The target is a bacterial Gfo/Idh/MocA family protein.

Target sequence: MLTNSKRKNIAFLGAGSIANKIAPMLKQAGFHPYAVGSLSRAKDFALTHGFEKFYTDYEGLLKDQNIDLVYINTPHSLHYDHIKLCLENHKNVLCEKSFTLNFKQAKEVVELARAKNVLLAEGIWTRYMPYIDIIKDLLALA

Starting binder sequence: PSEKEIKKNIKYFGRVMERQKKRILKKASKKMGKKALKRFELFLDIMALQISIQILFMGLGEDFINDFDKGLDDVLQ

Predicted structure:
Amino acid sequence: MLTNSKRKNIAFLGAGSIANKIAPMLKQAGFHPYAVGSLSRAKDFALTHGFEKFYTDYEGLLKDQNIDLVYINTPHSLHYDHIKLCLENHKNVLCEKSFTLNFKQAKEVVELARAKNVLLAEGIWTRYMPYIDIIKDLLALA
Amino acid sequence: PSEKEIKKNIKYFGRVMERQKKRILKKASKKMGKKALKRFELFLDIMALQISIQILFMGLGEDFINDFDKGLDDVLQ
Repeated sequence: MLTNSKRKNIAFLGAGSIANKIAPMLKQAGFHPYAVGSLSRAKDFALTHGFEKFYTDYEGLLKDQNIDLVYINTPHSLHYDHIKLCLENHKNVLCEKSFTLNFKQAKEVVELARAKNVLLAEGIWTRYMPYIDIIKDLLALA
Repeated sequence: PSEKEIKKNIKYFGRVMERQKKRILKKASKKMGKKALKRFELFLDIMALQISIQILFMGLGEDFINDFDKGLDDVLQ
């Protein structure tokens, strides 16, 4: 197993109940639990789940250049602002359901992700997502 | 599904994805440059996490994982 050369560093924005359930499966999904940001829970969350670093402010976290993916699990009403903040800092984003409150905001953040040349994904997709077809097409285009 | 069954399925999917990711990346490495390959690997890891989240919260089971594994076999032959 190539531990350090193949790890992808994930950072969590938020340390709530959903984050606690997802953190234990990160390593098998190919992610190293690298950083967590939370105003009051970051240190304890990092200790519990083996995160390398913790931050008590999101701006400090987002300046960290070793982050490969940010997982946003903050309150739903804050997702739009948090997605924008991450994308403006050139971070790839996985955001919990739902991205935003409306279609206009969703379009804006998708366009911003394209402009910043970063990945933006939603944390829960329907089970009808055509993952196999996407992989087939990507391999065929190469 | 029980909490024990969900944990078992998440582990099972992890093994399937570890094996299949290696095969996908080997094939992609013959067709993609280094930067594109790194981005493609990140896409695969995000997908694996998304599916693991669906197993955890939406009850995807062994049948889905088996179909996913077979589907990748078909793509990679």

Every structure and every effect on binding described here comes from computation, not from experiment.

Problem: How does the binder mutation Lys11Asp compare with the starting design, the first reference?

Solution: Predicted affinity is essentially unchanged, so the reference stays. Either side chain on helix 1 only grazes target Gln28, which may be why reversing the charge matters little here.

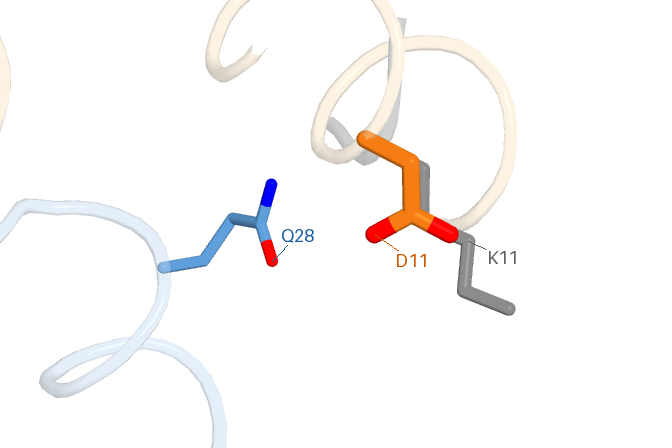
Lys11Asp beside target Gln28, with the old side chain gray, the new one orange and the target blue. Here and below, any dashes link polar atoms that lie close in one sampled model; a bond that most other predictions lack is treated as absent in the text.

Problem: What does Ser52Leu do in helix 2?

Solution: The candidate is predicted to bind more tightly and becomes the reference. Serine touches only target Met25, whereas leucine also reaches Gln28 and Ala29. A nonpolar side chain probably suits this largely hydrophobic helix face better than a hydroxyl does.

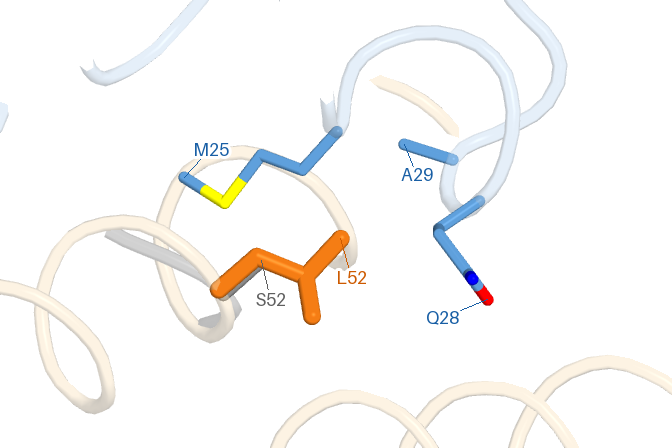
Ser52Leu with target Met25, Gln28 and Ala29.

Problem: How does Phe57Leu, farther along helix 2, fare?

Solution: It ties with the reference in silico and is not kept. Phenylalanine rests against target Ile18, Lys21 and Ile22, and leucine against Ile18 and Ile124. One set of hydrophobic contacts seems to substitute for another.

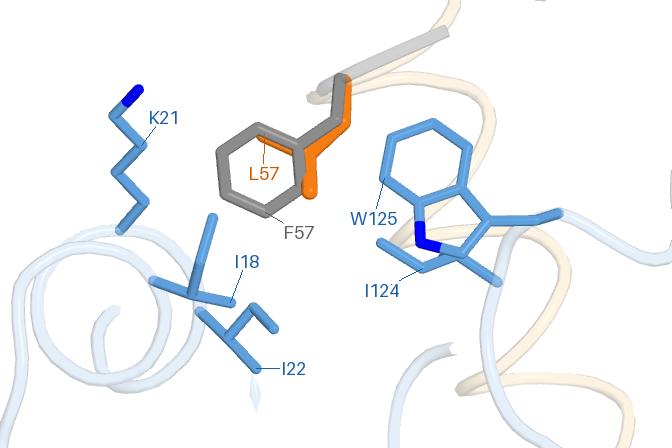
Phe57Leu with target Ile18, Lys21, Ile22 and Ile124.

Problem: What follows from combining Lys26Val, Arg39Val and Gln54Glu?

Solution: Predicted affinity is similar, and the reference stands. Binder position 26 makes no lasting target contact. In helix 2, Val39 gives up arginine's hydrogen bond to the target Asn117 backbone, and Glu54 only brushes target Thr126, where glutamine packs. Binder Asp45 also loses its salt bridge to target Lys8. The contacts do not explain why these losses are tolerated.

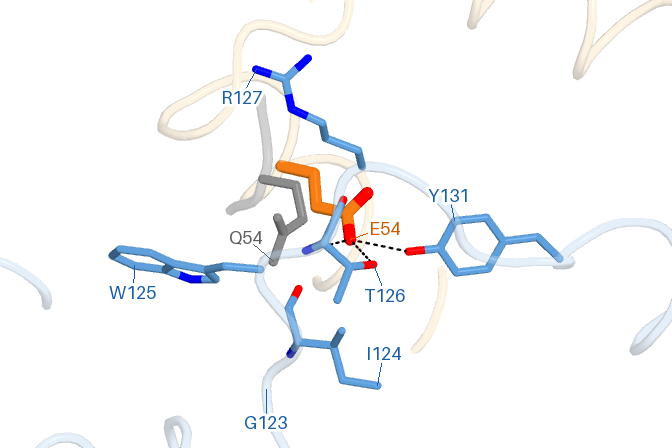
Gln54Glu with target Ile124, Trp125, Thr126 and Tyr131.

Problem: What is the effect of Ala48Leu in helix 2?

Solution: The candidate matches the reference in silico and is set aside. Both residues meet target Ala29, while binder Leu52 loses that contact, so the added bulk may merely redistribute packing.

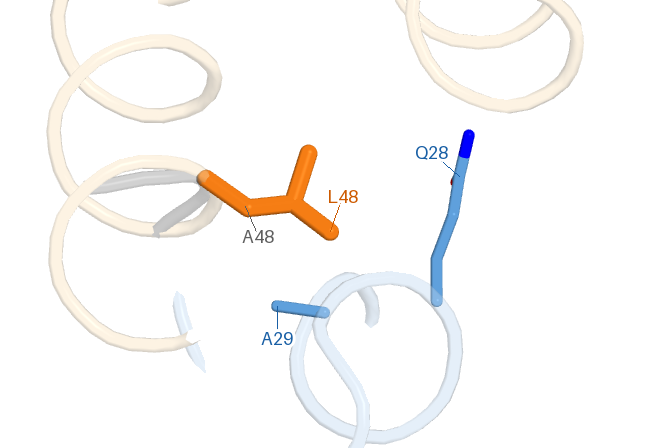
Ala48Leu with target Gln28 and Ala29.

Problem: How do Ile10Glu, Leu42Tyr and Phe68Met perform together?

Solution: The candidate is predicted to bind more weakly and is dropped. In helix 2, Tyr42 trades leucine's packing against target Phe31 and Leu119 for hydrogen bonds to Asn92 and the Asp68 backbone, and nearby binder Arg39 loses its bond to target Asn117. Position 10 shifts from target Gln28 to Met25, while Met68 retains target Ile132. Lost hydrophobic packing may be the cost, but no mutation is isolated.

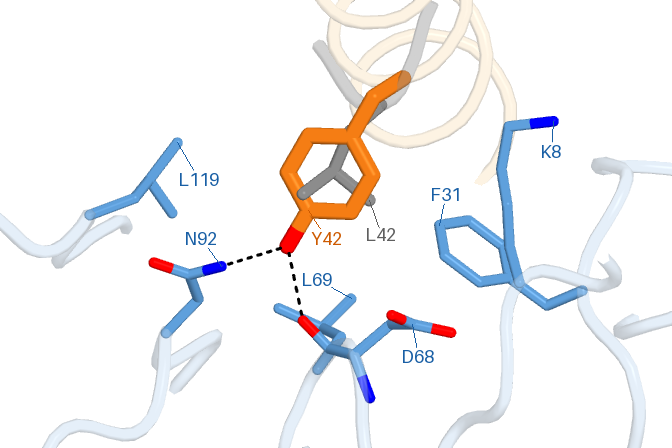
Leu42Tyr with target Lys8, Phe31, Asp68, Asn92 and Leu119.

Problem: Where do Ile10Ala, Gln50Ser and Leu72Met leave the binder?

Solution: Predicted affinity holds steady, and none is kept. Ala10 loosens contact with target Gln28. In helix 2, Gln50 touches target Leu94 and hydrogen-bonds to Tyr131 and the Glu122 backbone; serine bonds to the target Gly123 backbone instead, perhaps compensating. Met72 preserves helix 3's packing against target Ile132 and Ile135.

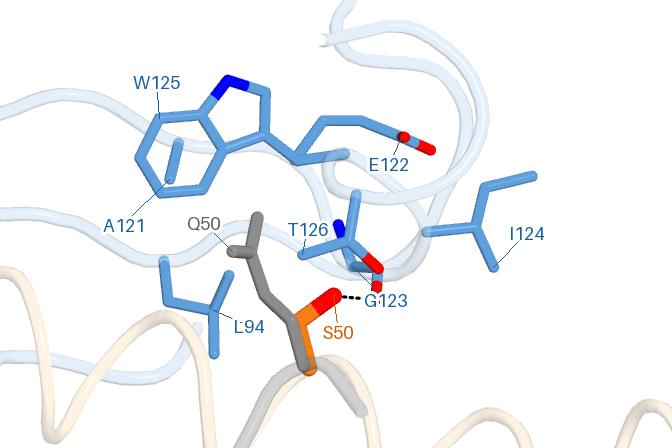
Gln50Ser with target Leu94, Glu122 and Gly123.

Problem: What happens with Ile24Phe in helix 1?

Solution: The candidate is predicted to bind about as tightly, leaving the reference in place. The ring keeps target Ile135 and adds Leu139, but binder Leu72 loses Ile135, so gain and loss may cancel.

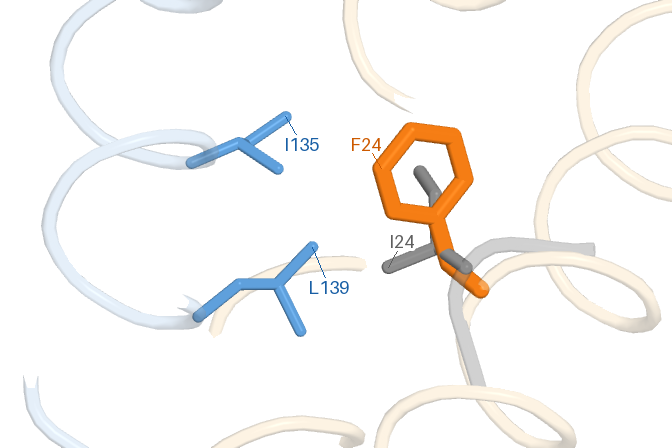
Ile24Phe with target Ile135 and Leu139.

Problem: How does helix 2 respond to Arg39Asn, Ile46Val and Ile51Leu?

Solution: Predicted affinity is comparable, and the reference remains. Asn39 abandons arginine's contacts with target Asn117, Val118 and Leu119. The conservative replacements keep their partners, Val46 against target Leu69 and Leu119 and Leu51 against target Tyr131, suggesting some latitude in hydrophobic shape.

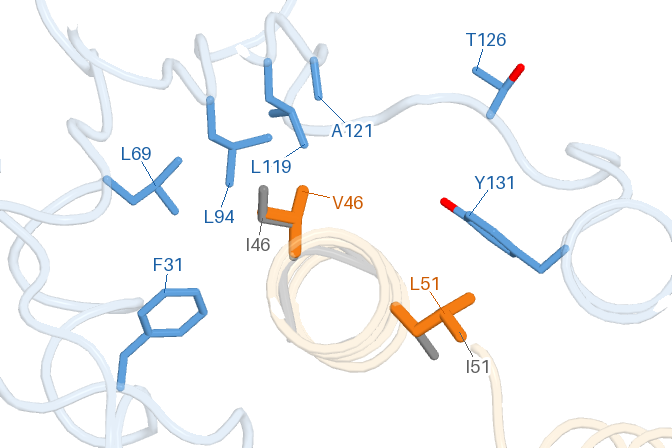
Ile46Val and Ile51Leu with target Leu69, Leu119 and Tyr131.

Problem: What does Leu76Met do at the end of helix 3?

Solution: It performs like the reference in silico and is not adopted. Either residue only skims target Leu139, so this position appears peripheral.

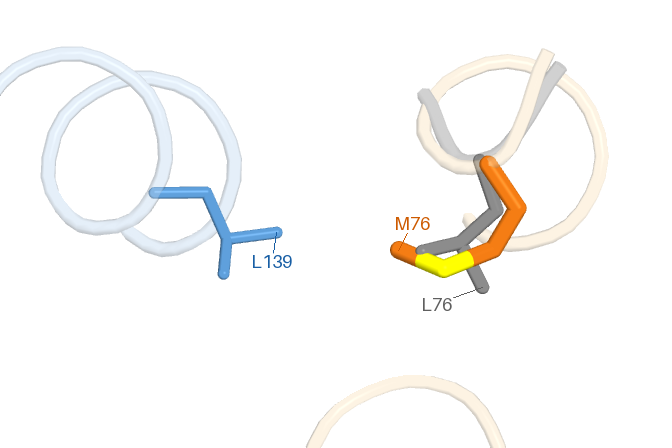
Leu76Met with target Leu139.

Problem: What comes of pairing Ile10Asp and Leu25Met in helix 1?

Solution: Predicted affinity hardly moves, and neither is kept. Aspartate gives up isoleucine's packing against target Gln28, apparently a dispensable contact. Binder position 25 has no persistent target partner with either side chain.

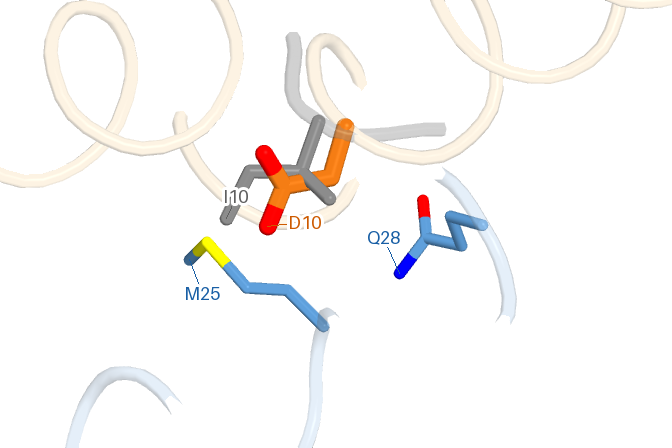
Ile10Asp with target Met25 and Gln28.

Problem: How does Leu42His compare with the reference?

Solution: The two are level in silico, so leucine stays. Histidine leaves target Lys8, Phe31 and Leu119, keeps Asn92 and adds Asp68. These polar neighbors may accommodate a polar ring, so losing leucine's hydrophobic contacts need not be costly in itself.

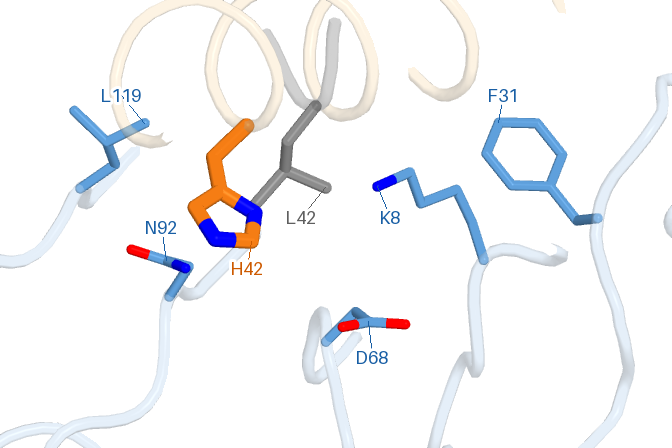
Leu42His with target Lys8, Phe31, Asp68, Asn92 and Leu119.

Problem: What is the joint effect of Ile10Ala, Lys31Leu and Leu49Val?

Solution: Predicted affinity is lower, and the candidate is discarded. In mid-helix 2, Val49 keeps target Phe31 and Leu94 but falls short of Leu26 and Ala29. In helix 1, Leu31 cannot make lysine's hydrogen bond to the target Leu139 backbone, and Ala10 scarcely reaches target Gln28. Since Ala10 is tolerated in an earlier combination, an underfilled pocket or the missing bond seems a likelier cause.

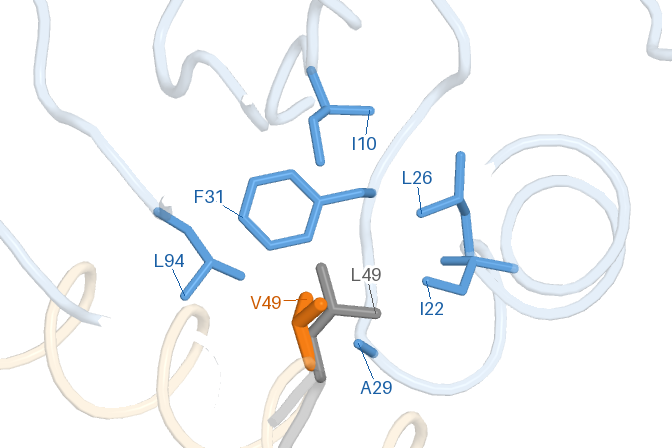
Leu49Val with target Leu26, Ala29, Phe31 and Leu94.

Problem: How do Leu56Ile and Met58Tyr fare near the end of helix 2?

Solution: The pair underperforms in silico and is rejected. Ile56 keeps target Met25 but exchanges Lys21 for Ile22. Tyr58 lies against target Ile124, whereas methionine grazes Arg127. Binder Leu52 and Ile53 both lose target Met25, a plausible cost that cannot be assigned to either mutation alone.

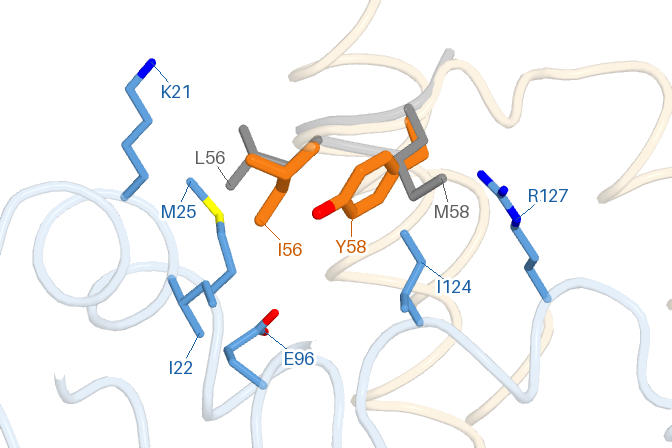
Leu56Ile and Met58Tyr with target Lys21, Ile22, Met25, Ile124 and Arg127.

Problem: What results from Ile10Trp, Phe40Ile and Leu52Val?

Solution: The candidate is predicted to bind far more weakly, so the reference stands. Trp10 adds packing against target Met25 and hydrogen bonding to Gln28. However, Ile40 in helix 2 loses phenylalanine's hold on target Leu138 and Leu139, and Val52 retains only target Met25. Uncovering those target leucines may be expensive, though the mutations are not separated.

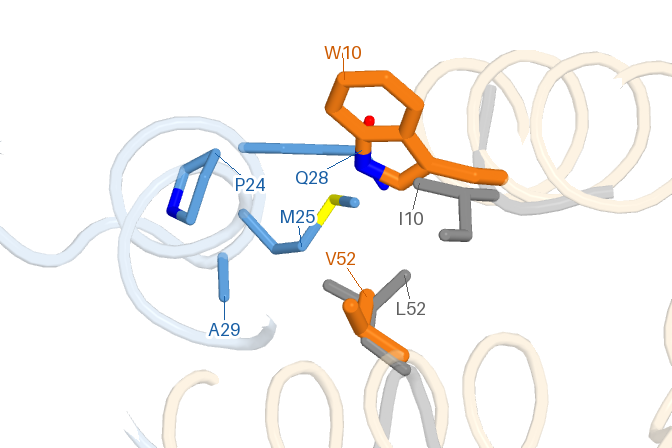
Ile10Trp and Leu52Val with target Met25, Gln28 and Ala29.

Problem: How does a candidate with Phe43Trp, Gln50Val and Leu60Glu rank?

Solution: Predicted affinity is about the same, and nothing carries forward. Trp43 keeps target Ile134 and trades Leu138 for Tyr131 and Ile135. Val50 retains target Leu94 without glutamine's hydrogen bonds, and Glu60, in a loop, loses target Arg127. The larger ring's packing may offset these losses.

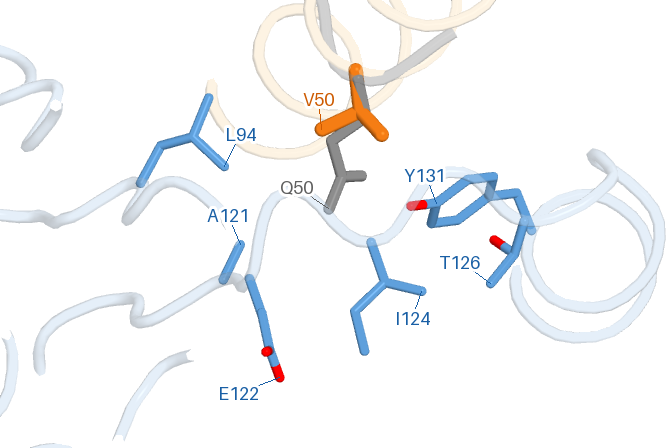
Gln50Val with target Leu94, Glu122 and Tyr131.

Problem: What happens when Lys11Asp, Ile46Val and Leu52Val come together?

Solution: The candidate outperforms the reference in silico and replaces it. Asp11 hydrogen-bonds to target Gln28, where lysine has no stable contact. Val46 keeps target Leu69 and Leu119, and Val52 retains only target Ala29. Binder Lys7, Ile53 and Leu56 gain target Met25, Tyr71 and Ile22, respectively. Each mutation appears earlier in a candidate that does not improve, so the benefit may depend on their combination.

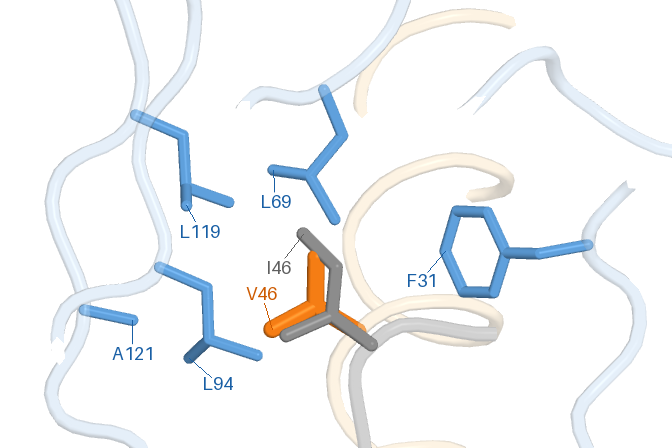
Ile46Val with target Phe31, Leu69, Leu94 and Leu119.

Problem: What do Met17His and Glu41Tyr do to this reference?

Solution: Predicted affinity is higher, and both are kept. His17 in helix 1 reaches target Ala29, whereas methionine has no regular partner. In helix 2, Tyr41 lies against target Ser5 and Lys8, replacing glutamate's hydrogen bond and salt bridge. Binder Lys21 also no longer sits close to target Lys8. Added packing and reduced repulsion may both contribute, but neither mutation is tested alone.

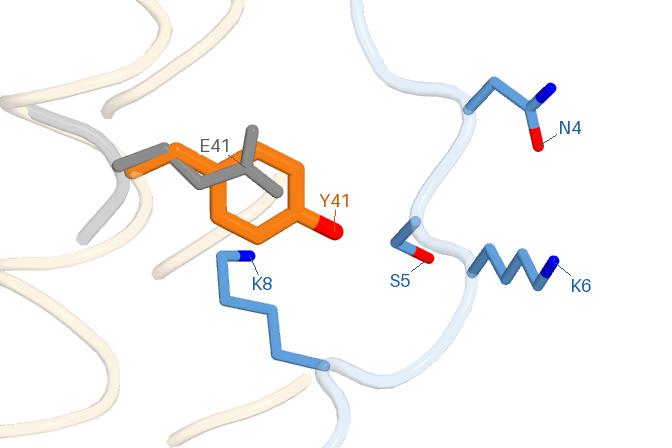
Glu41Tyr with target Ser5 and Lys8.

This candidate is the best overall and is predicted to bind far more tightly than the start. It carries Lys11Asp, Met17His, Glu41Tyr, Ile46Val and Ser52Val.

Final binder sequence: PSEKEIKKNIDYFGRVHERQKKRILKKASKKMGKKALKRFYLFLDVMALQIVIQILFMGLGEDFINDFDKGLDDVLQ

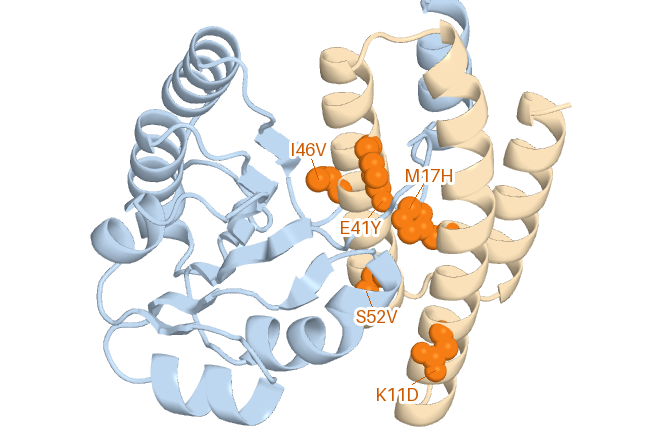
The final complex, with the target pale blue, the binder pale orange and side chains that differ from the start as orange spheres.

The predictions favor a binder whose helix 2 presents a broad hydrophobic face. Aromatic Phe40 and Phe43 cover the target's Ile134, Leu138 and Leu139 patch, Leu49 fills the space among target Leu26, Ala29, Phe31 and Leu94, and isoleucine or valine at 46 meets target Leu69 and Leu119. Binder position 52 favors leucine over serine, with valine suitable in some combinations. From the flanking helices, nonpolar residues at 24, 68 and 72 cover target Ile132 and Ile135.

Around this core, the favored design pairs binder Asp45 with target Lys8, binder Lys31 with the target Leu139 backbone and binder Asp11 with target Gln28, and includes His17 together with Tyr41. Binder positions 39, 50 and 76 appear permissive. The predictions argue against shrinking Phe40 or Leu49, replacing Lys31 with leucine, placing tyrosine at 42, or pairing Ile56 with Tyr58, although each warning rests on mutations made in combination.